User: The target is an ASPIC/UnbV domain-containing protein from Geodia barretti, possibly just one domain of it, and the binder is a nanobody.

Target: MGPVFVWMNGGGENHWVTLVLKGRMGVDGTGSNADAVGARVHLNAGGRTQVQEVRAGSSYLSMDSIALEFGIGTAVMVDEIEVRWPSGRIQVIEDVPADQVVAIEEPGS

Starting nanobody: DVQLQASGGGSVQAGGSLRLSCVASQNIFEFYTMGWYRQVPGSQRERVALIFGDRIFYAGSVEGRFTISRDNAKNSIYLQMNNLKPEDSAVYYCRAQRSYMYWGQGTQVTVSS

Modelled complex:
Amino acid sequence: MGPVFVWMNGGGENHWVTLVLKGRMGVDGTGSNADAVGARVHLNAGGRTQVQEVRAGSSYLSMDSIALEFGIGTAVMVDEIEVRWPSGRIQVIEDVPADQVVAIEEPGS
Amino acid sequence: DVQLQASGGGSVQAGGSLRLSCVASQNIFEFYTMGWYRQVPGSQRERVALIFGDRIFYAGSVEGRFTISRDNAKNSIYLQMNNLKPEDSAVYYCRAQRSYMYWGQGTQVTVSS
């Protein structure tokens, strides 16, 4: 069993999360472009909200993917990720543990 | 699409114990955050415990009393709830989360004074 964490702001390490967004166009030919260019992400962790937009040429992980990297300080979990897709779709993911790469696919219609 | 089935709820006296189970329709352990949430009518759903890989997270209100665990062979997670209090009464939901949040049906836990 690995380390056990409590949902409290506990010091020590700086934590992070990396998001890789995939639009539905690359899945079923609908919705947002495959690389999710133009998607806007609001990320809430540690009592702060950070905003980033997916822009062409900013991939950190692969030639076919664009990644958004967030530092979240001492928070061990992201409380909320809101993705505003170029298609207009809104996707919310909650309670995402820190220190991972999260693949986020645009929801279907 | 991940389907989840939670069970093990019931009525107990304060100080008692219950064990909740959640069975997933597929292998979800490597890439999914699994967990338990609870909700009383008219209130927001509350995070109780999460497990992701080797990492476990507890709400402060349940730490030391509740234990989340998993059995990969059975595609299941569990919540052992000890020293139950009336404020633990709620509908408990199992969640699997990666790109989407998948929810099981709730199981009622009622703790009497």

Where is the site?

Reply: The nanobody's CDR2 lies along target residues 1 to 7 and reaches M77 and P97. CDR3 meets target strand residues around I93 and E105, while framework residues face target D79 and D95. Numbering is sequential along each chain, and mutations are always the nanobody's. All structures and binding effects here are model predictions, and experiments might disagree.

User: L50 rests on target W7 and M77, and F57 on target F5, W7, V76, M77 and P97. Are L50D and F57W predicted to weaken or strengthen binding?

Reply: Weaken, greatly. No reliable pose emerges. A charge and a larger ring may both fit this hydrophobic patch poorly.

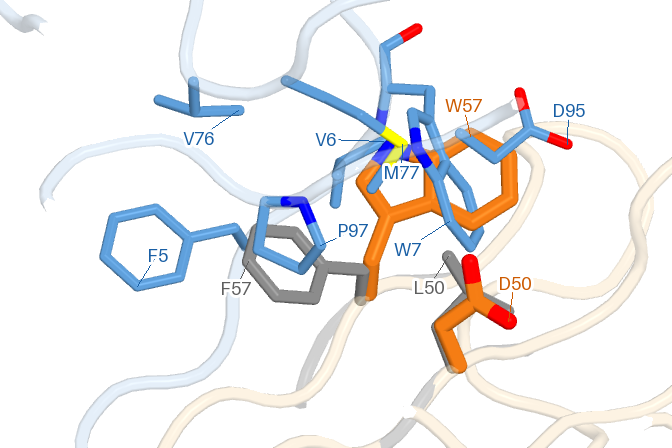
L50D and F57W, overlaid on the earlier pose near target W7 and M77, with old side chains gray, new ones orange and target residues blue. Here and below, any dashes link polar atoms that lie close in one sampled model; the text counts only contacts that most of the models share.

User: In CDR1, T33 touches target P97; in CDR2, A59 touches target W7. Which is predicted to bind more tightly, the T33I/A59V mutant or the starting design?

Reply: The starting design, by far. I33 meets target V96, V59 finds no steady partner, and R47 and L50 leave target W7. The extra bulk may cause this shift in pose.

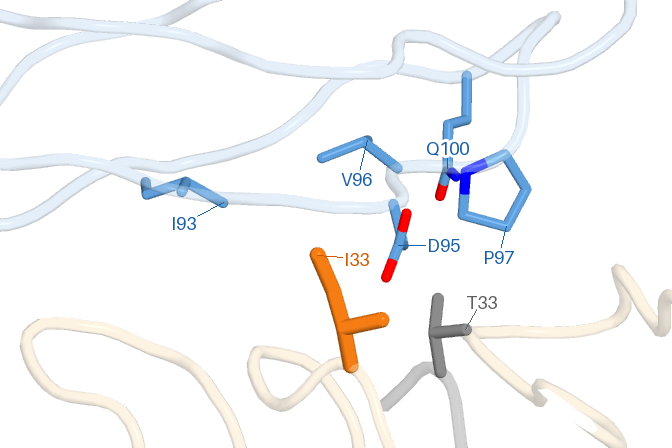
T33I near target V96 and P97.

User: In CDR3, Q97 touches target I93, while Y100 touches target P107 and hydrogen-bonds to E106's backbone. Is Q97M/Y100F a predicted upgrade or downgrade?

Reply: An upgrade, and both mutations carry forward. M97 covers target I93 and V96, and F100 lies along target E105, E106 and P107. Added nonpolar contact may outweigh lost hydrogen bonds, including some in CDR2, though neither mutation can be credited alone.

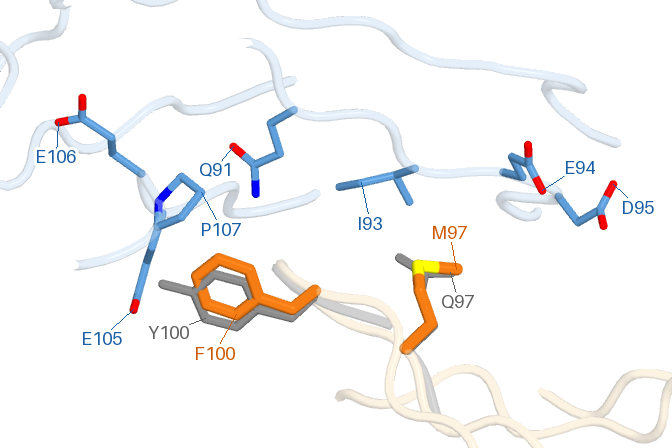
Q97M and Y100F near target I93, E105 and P107.

User: Y58 now only grazes target F5, and CDR3's R95 hydrogen-bonds to the backbone of target E94 and D95. Should Y58G and R95G weaken or strengthen predicted binding?

Reply: Weaken, sharply, with no dependable placement. Glycine cannot make arginine's side-chain bonds and may also loosen CDR2.

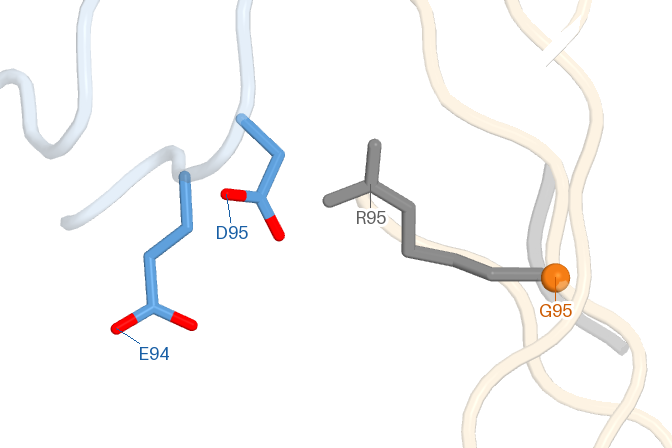
R95G beside target E94 and D95.

User: Next to those R95 bonds, M101 sits against target I93 and E94. Which is predicted to bind better, R95K/M101Y or the best design so far?

Reply: The best design so far, by a wide margin. The mutant's pose is uncertain. Lysine keeps the charge but may not reproduce arginine's bonding geometry, and tyrosine may crowd the strand.

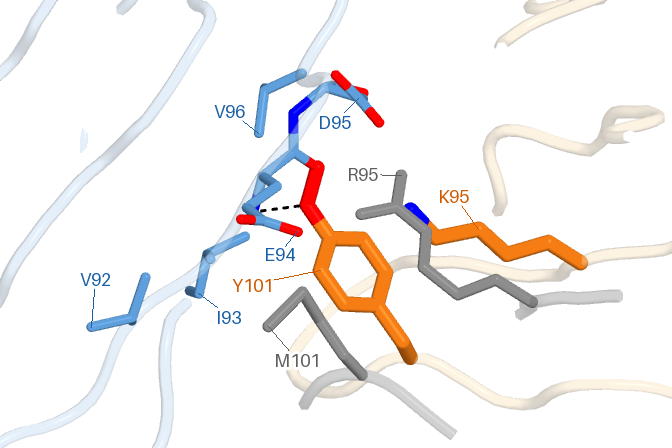
R95K and M101Y near target I93, E94 and D95.

User: R55 hydrogen-bonds to target A98's backbone, and A59 now has no steady contact. Is R55Q/A59T a predicted upgrade or downgrade?

Reply: A large downgrade, without a trustworthy pose. Losing a positive charge near target D99 may matter, as may branching at position 59.

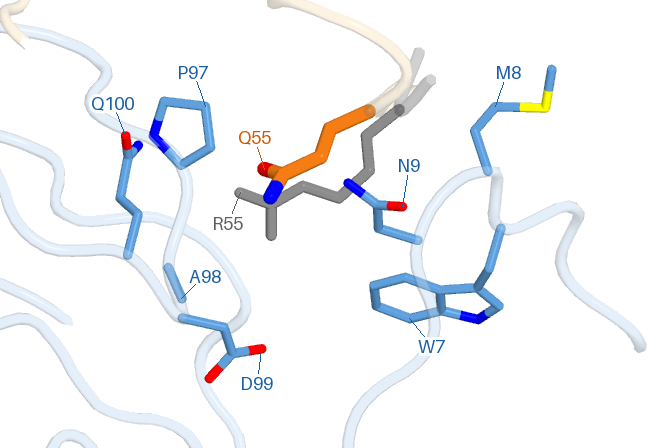
R55Q near target A98 and D99.

User: F52 leans on target P97 and Q100, while R98 brushes target I93, V102 and A103. Are F52A and R98I expected to weaken or strengthen binding?

Reply: Weaken, severely. The mutant has no convincing pose, possibly because alanine removes a ring covering the target's proline.

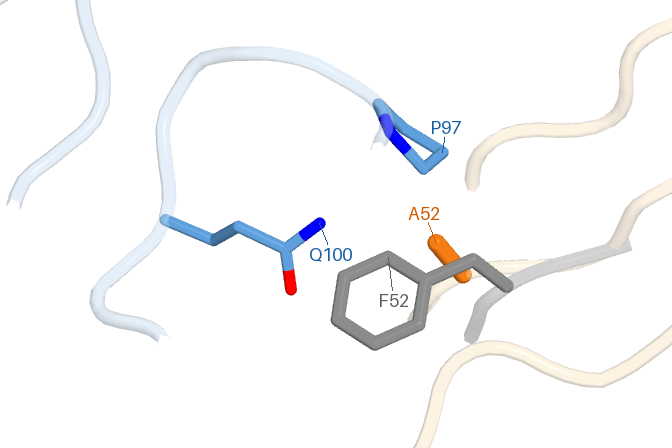
F52A beside target P97 and Q100.

User: L50 touches target M77, and F100 lines target E105 to P107. Which has tighter predicted binding, L50F/F100W or the best design so far?

Reply: The best design so far, easily. The mutant cannot be placed reliably; either larger side chain may overfill its space.

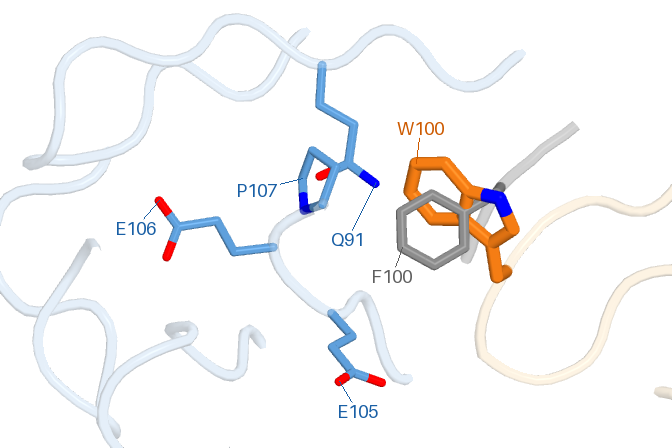
F100W near target E105, E106 and P107.

User: At those same contacts, is L50V/F100Y a predicted upgrade or downgrade?

Reply: A steep downgrade. V50 still touches target M77, but Y100 keeps only P107, and S99 loses hydrogen bonds to target Q91 and E105. The restored hydroxyl may unsettle CDR3, though valine could contribute too.

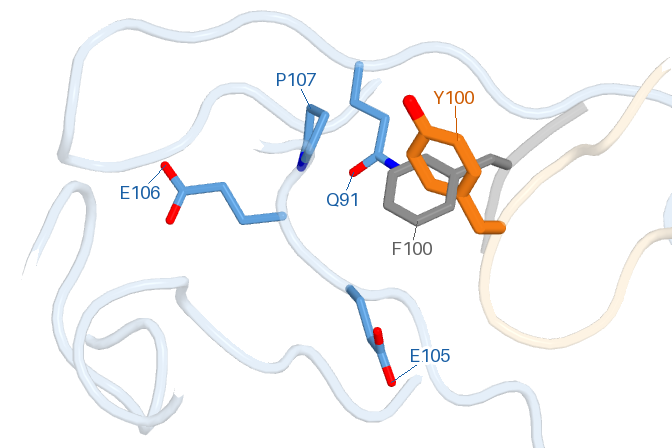
F100Y near target Q91, E105 and P107.

User: R55 bonds to target A98, and F57 covers target V76, M77 and P97. Do R55K and F57A weaken or strengthen modelled binding?

Reply: Weaken, considerably. K55 keeps the bond and touches target W7, while A57 meets target F5 and W7 instead of its former partners. Losing the ring probably leaves that patch underfilled.

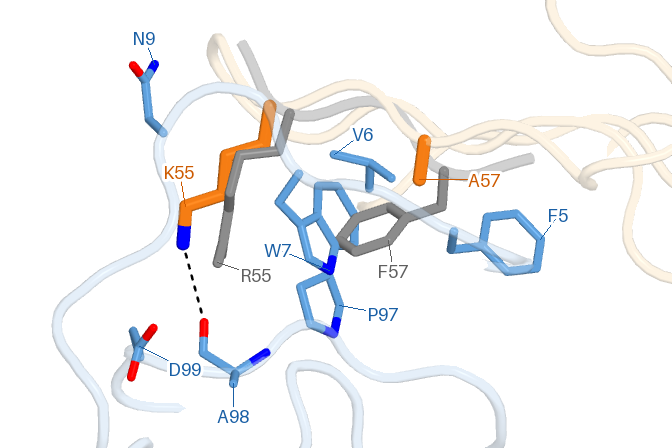
R55K and F57A near target F5, W7 and A98.

User: M97 covers target I93 and V96, and F100 follows target E105 to P107. Which is predicted to hold tighter, M97Q/F100E or the best design so far?

Reply: The best design so far, by a long way. Q97 keeps target I93 and bonds to E94's backbone but loses V96. E100 makes no lasting contact, perhaps repelled by the target's glutamates.

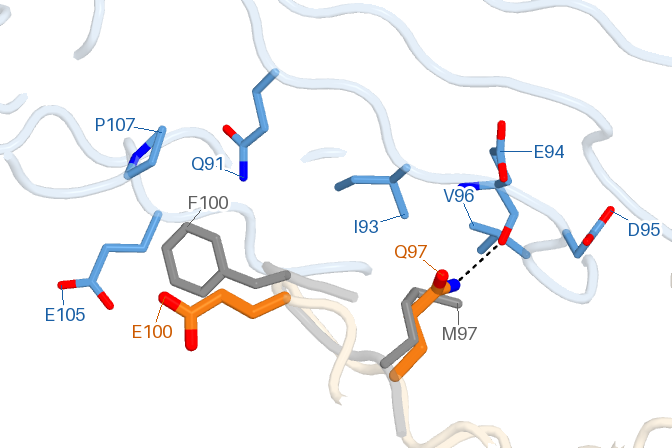
M97Q and F100E near target I93, V96 and E105.

User: With F57 on target V76, M77 and P97, and R98 skimming target I93, V102 and A103, is F57W/R98I a predicted upgrade or downgrade?

Reply: A major downgrade, with no credible pose. Tryptophan may be too large here, but both mutations also appear in earlier losing mutants, so either could be responsible.

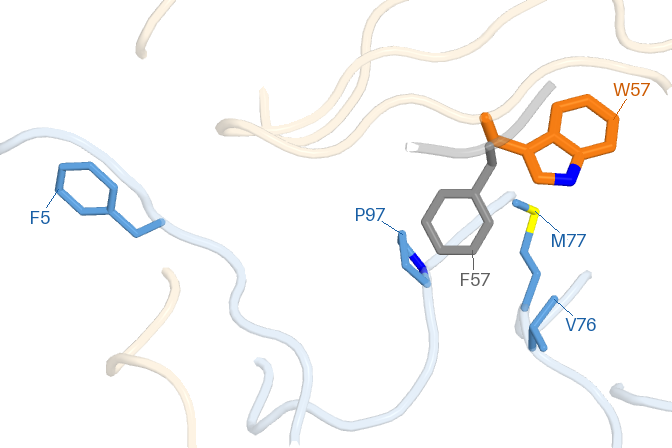
F57W near target V76, M77 and P97.

User: F57 covers that same patch, and F100 lines target E105 to P107. Are F57L and F100L predicted to weaken or strengthen binding?

Reply: Weaken, greatly. Both leucines only graze the target, and S99 loses bonds to target Q91 and A103. Being hydrophobic seems insufficient; a flat ring may matter at one or both positions.

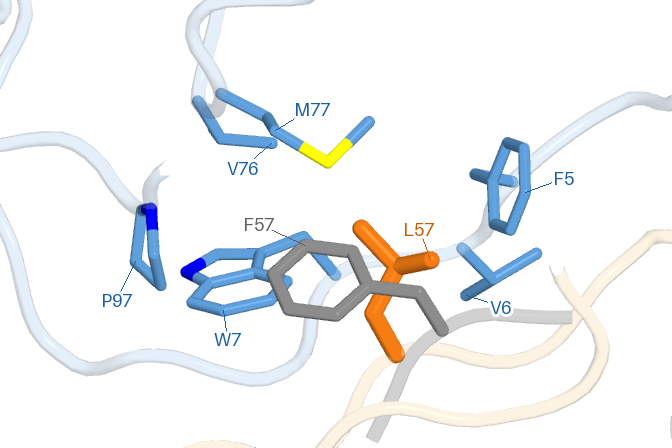
F57L near target W7, V76 and M77.

User: R55 bonds to the target backbone at A98, and R95 at E94 and D95. Which is expected to bind better, R55Y/R95L or the best design so far?

Reply: The best design so far, by a large margin. The mutant's placement is unresolved, plausibly because it loses long, charged hydrogen-bond donors facing an acidic surface.

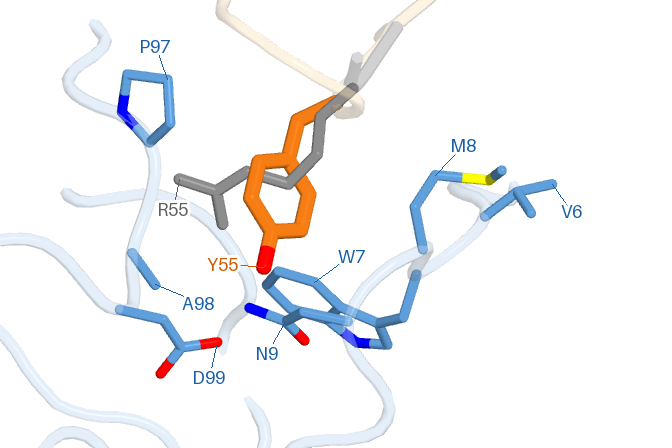
R55Y, overlaid on the earlier pose, near target A98 and D99.

User: F52 contacts target P97 and Q100, and M101 contacts target I93 and E94. Is F52W/M101N a predicted upgrade or downgrade?

Reply: A large downgrade. W52 keeps target P97 and bonds to A98's backbone, but R55 loses its own bond there and F57 leaves target V76 and M77. N101 only brushes target E94. Tryptophan may displace its neighbors, while asparagine offers little nonpolar surface.

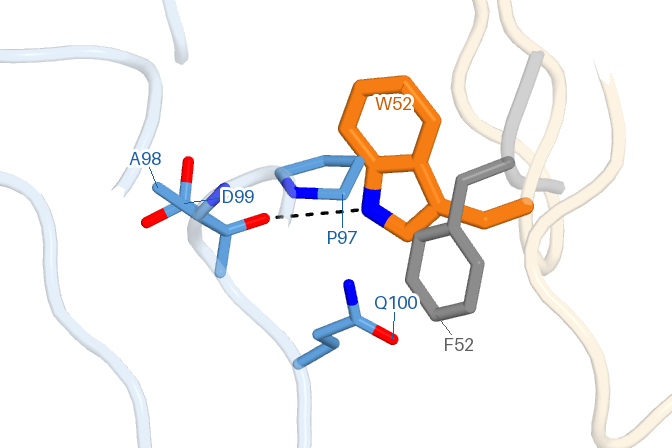
F52W near target P97, A98 and Q100.

User: F57 spans target V76, M77 and P97, and M101 meets target I93 and E94. Do F57I and M101S weaken or strengthen computed binding?

Reply: Weaken, sharply. I57 retains only target P97, and S101 has no steady contact. R95 trades a backbone bond for a salt bridge with target D95, which apparently cannot offset the lost packing.

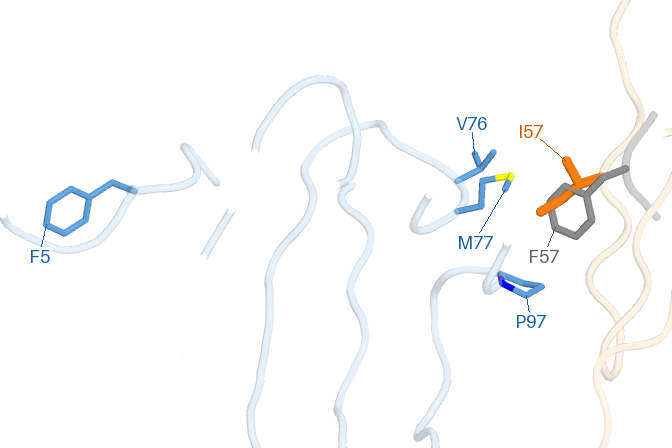
F57I near target V76, M77 and P97.

User: F57 rests on target V76, M77 and P97, while Y58 skims target F5. Which is predicted to bind more tightly, F57Y/Y58L or the best design so far?

Reply: The mutant, so both mutations carry forward. Y57 keeps those partners and adds target F5 and W7. L58 touches target V4 and pairs its backbone with F5 and W7. Together they seem to restore the strand pairing seen at the start, though their separate effects are unknown.

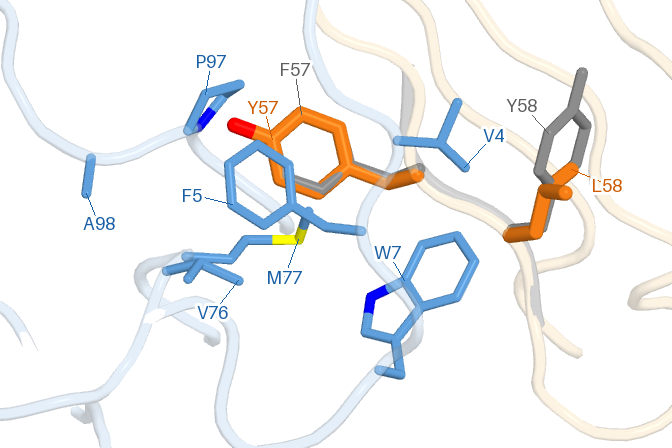
F57Y and Y58L near target V4, F5, W7 and M77.

User: R55 now touches target P3 and F5, bonds to A98 and forms a salt bridge with D99. L58 lies along target V4, F5 and W7. Is R55F/L58G a predicted upgrade or downgrade?

Reply: A heavy downgrade, with no reliable pose. Phenylalanine cannot make arginine's polar contacts, and glycine may leave the paired strand too flexible.

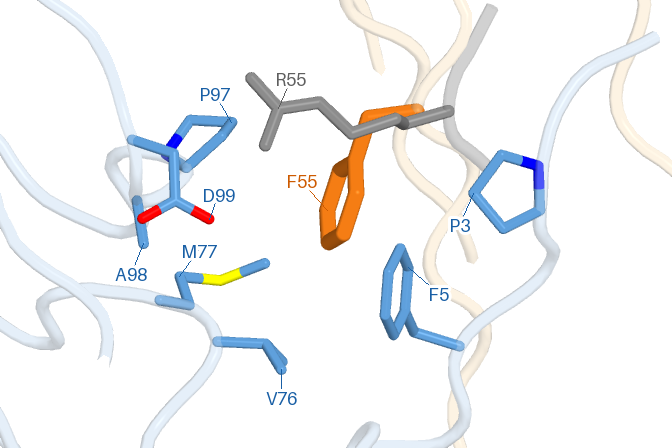
R55F, overlaid on the earlier pose, near target A98 and D99.

User: Y57 covers target F5, W7, V76, M77 and P97, and F100 lines target E105 to P107. Are Y57P and F100L predicted to weaken or strengthen binding?

Reply: Weaken, severely, leaving the pose in doubt. Both aromatic rings disappear, and proline probably distorts the pairing strand.

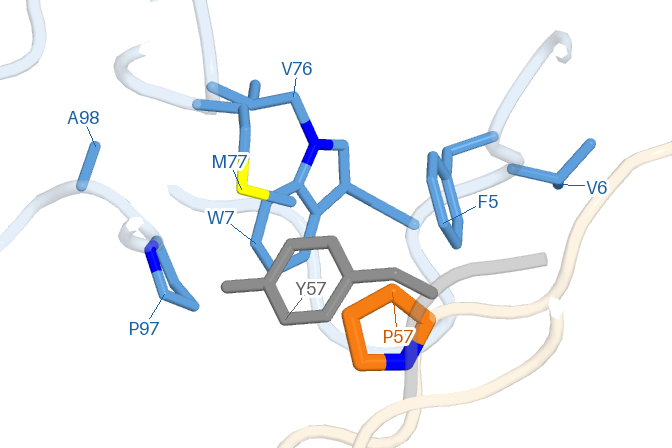
Y57P near target F5, W7 and M77.

User: Which design is best overall?

Reply: The one carrying F57Y, Y58L, Q97M and Y100F. It has a confidently modelled interface and better predicted binding than the start.

Final nanobody: DVQLQASGGGSVQAGGSLRLSCVASQNIFEFYTMGWYRQVPGSQRERVALIFGDRIYLAGSVEGRFTISRDNAKNSIYLQMNNLKPEDSAVYYCRAMRSFMYWGQGTQVTVSS

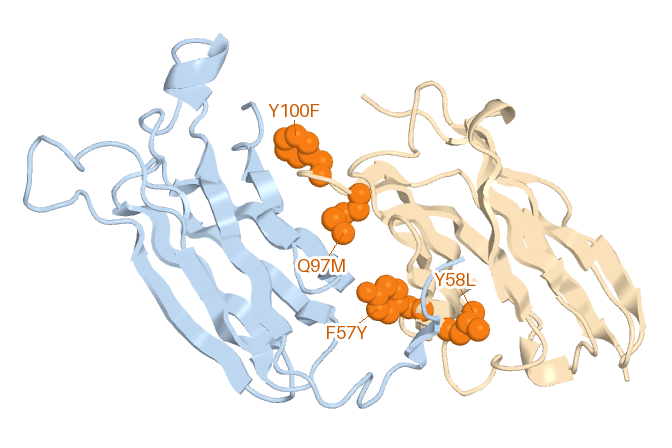
The final complex, with the target pale blue, the nanobody pale orange and side chains that differ from the start as orange spheres.

User: What does this target want from a binder?

Reply: The predictions favor a CDR2 whose backbone pairs with target G2 to W7, with tyrosine or phenylalanine at 57 over the hydrophobic patch and L50, F52 and L58 around it. In CDR3, they favor nonpolar M97 and M101 on target I93, and F100 along target E105 to P107, beside S99's hydrogen bonds.

Arginines suit this acidic surface: R55 reaches target A98 and D99, and R95 bonds to the backbone of target E94 and D95. Framework R45 and R47, never mutated, form salt bridges with target E94, D79 and D95.

The predictions disfavor tryptophan at 52, 57 or 100, nonaromatic residues at those positions, acids at 50 or 100, glycine at 58, short polar residues at 101, and replacing R55 or R95. Every mutant changes two residues, so these preferences for individual positions remain inferences.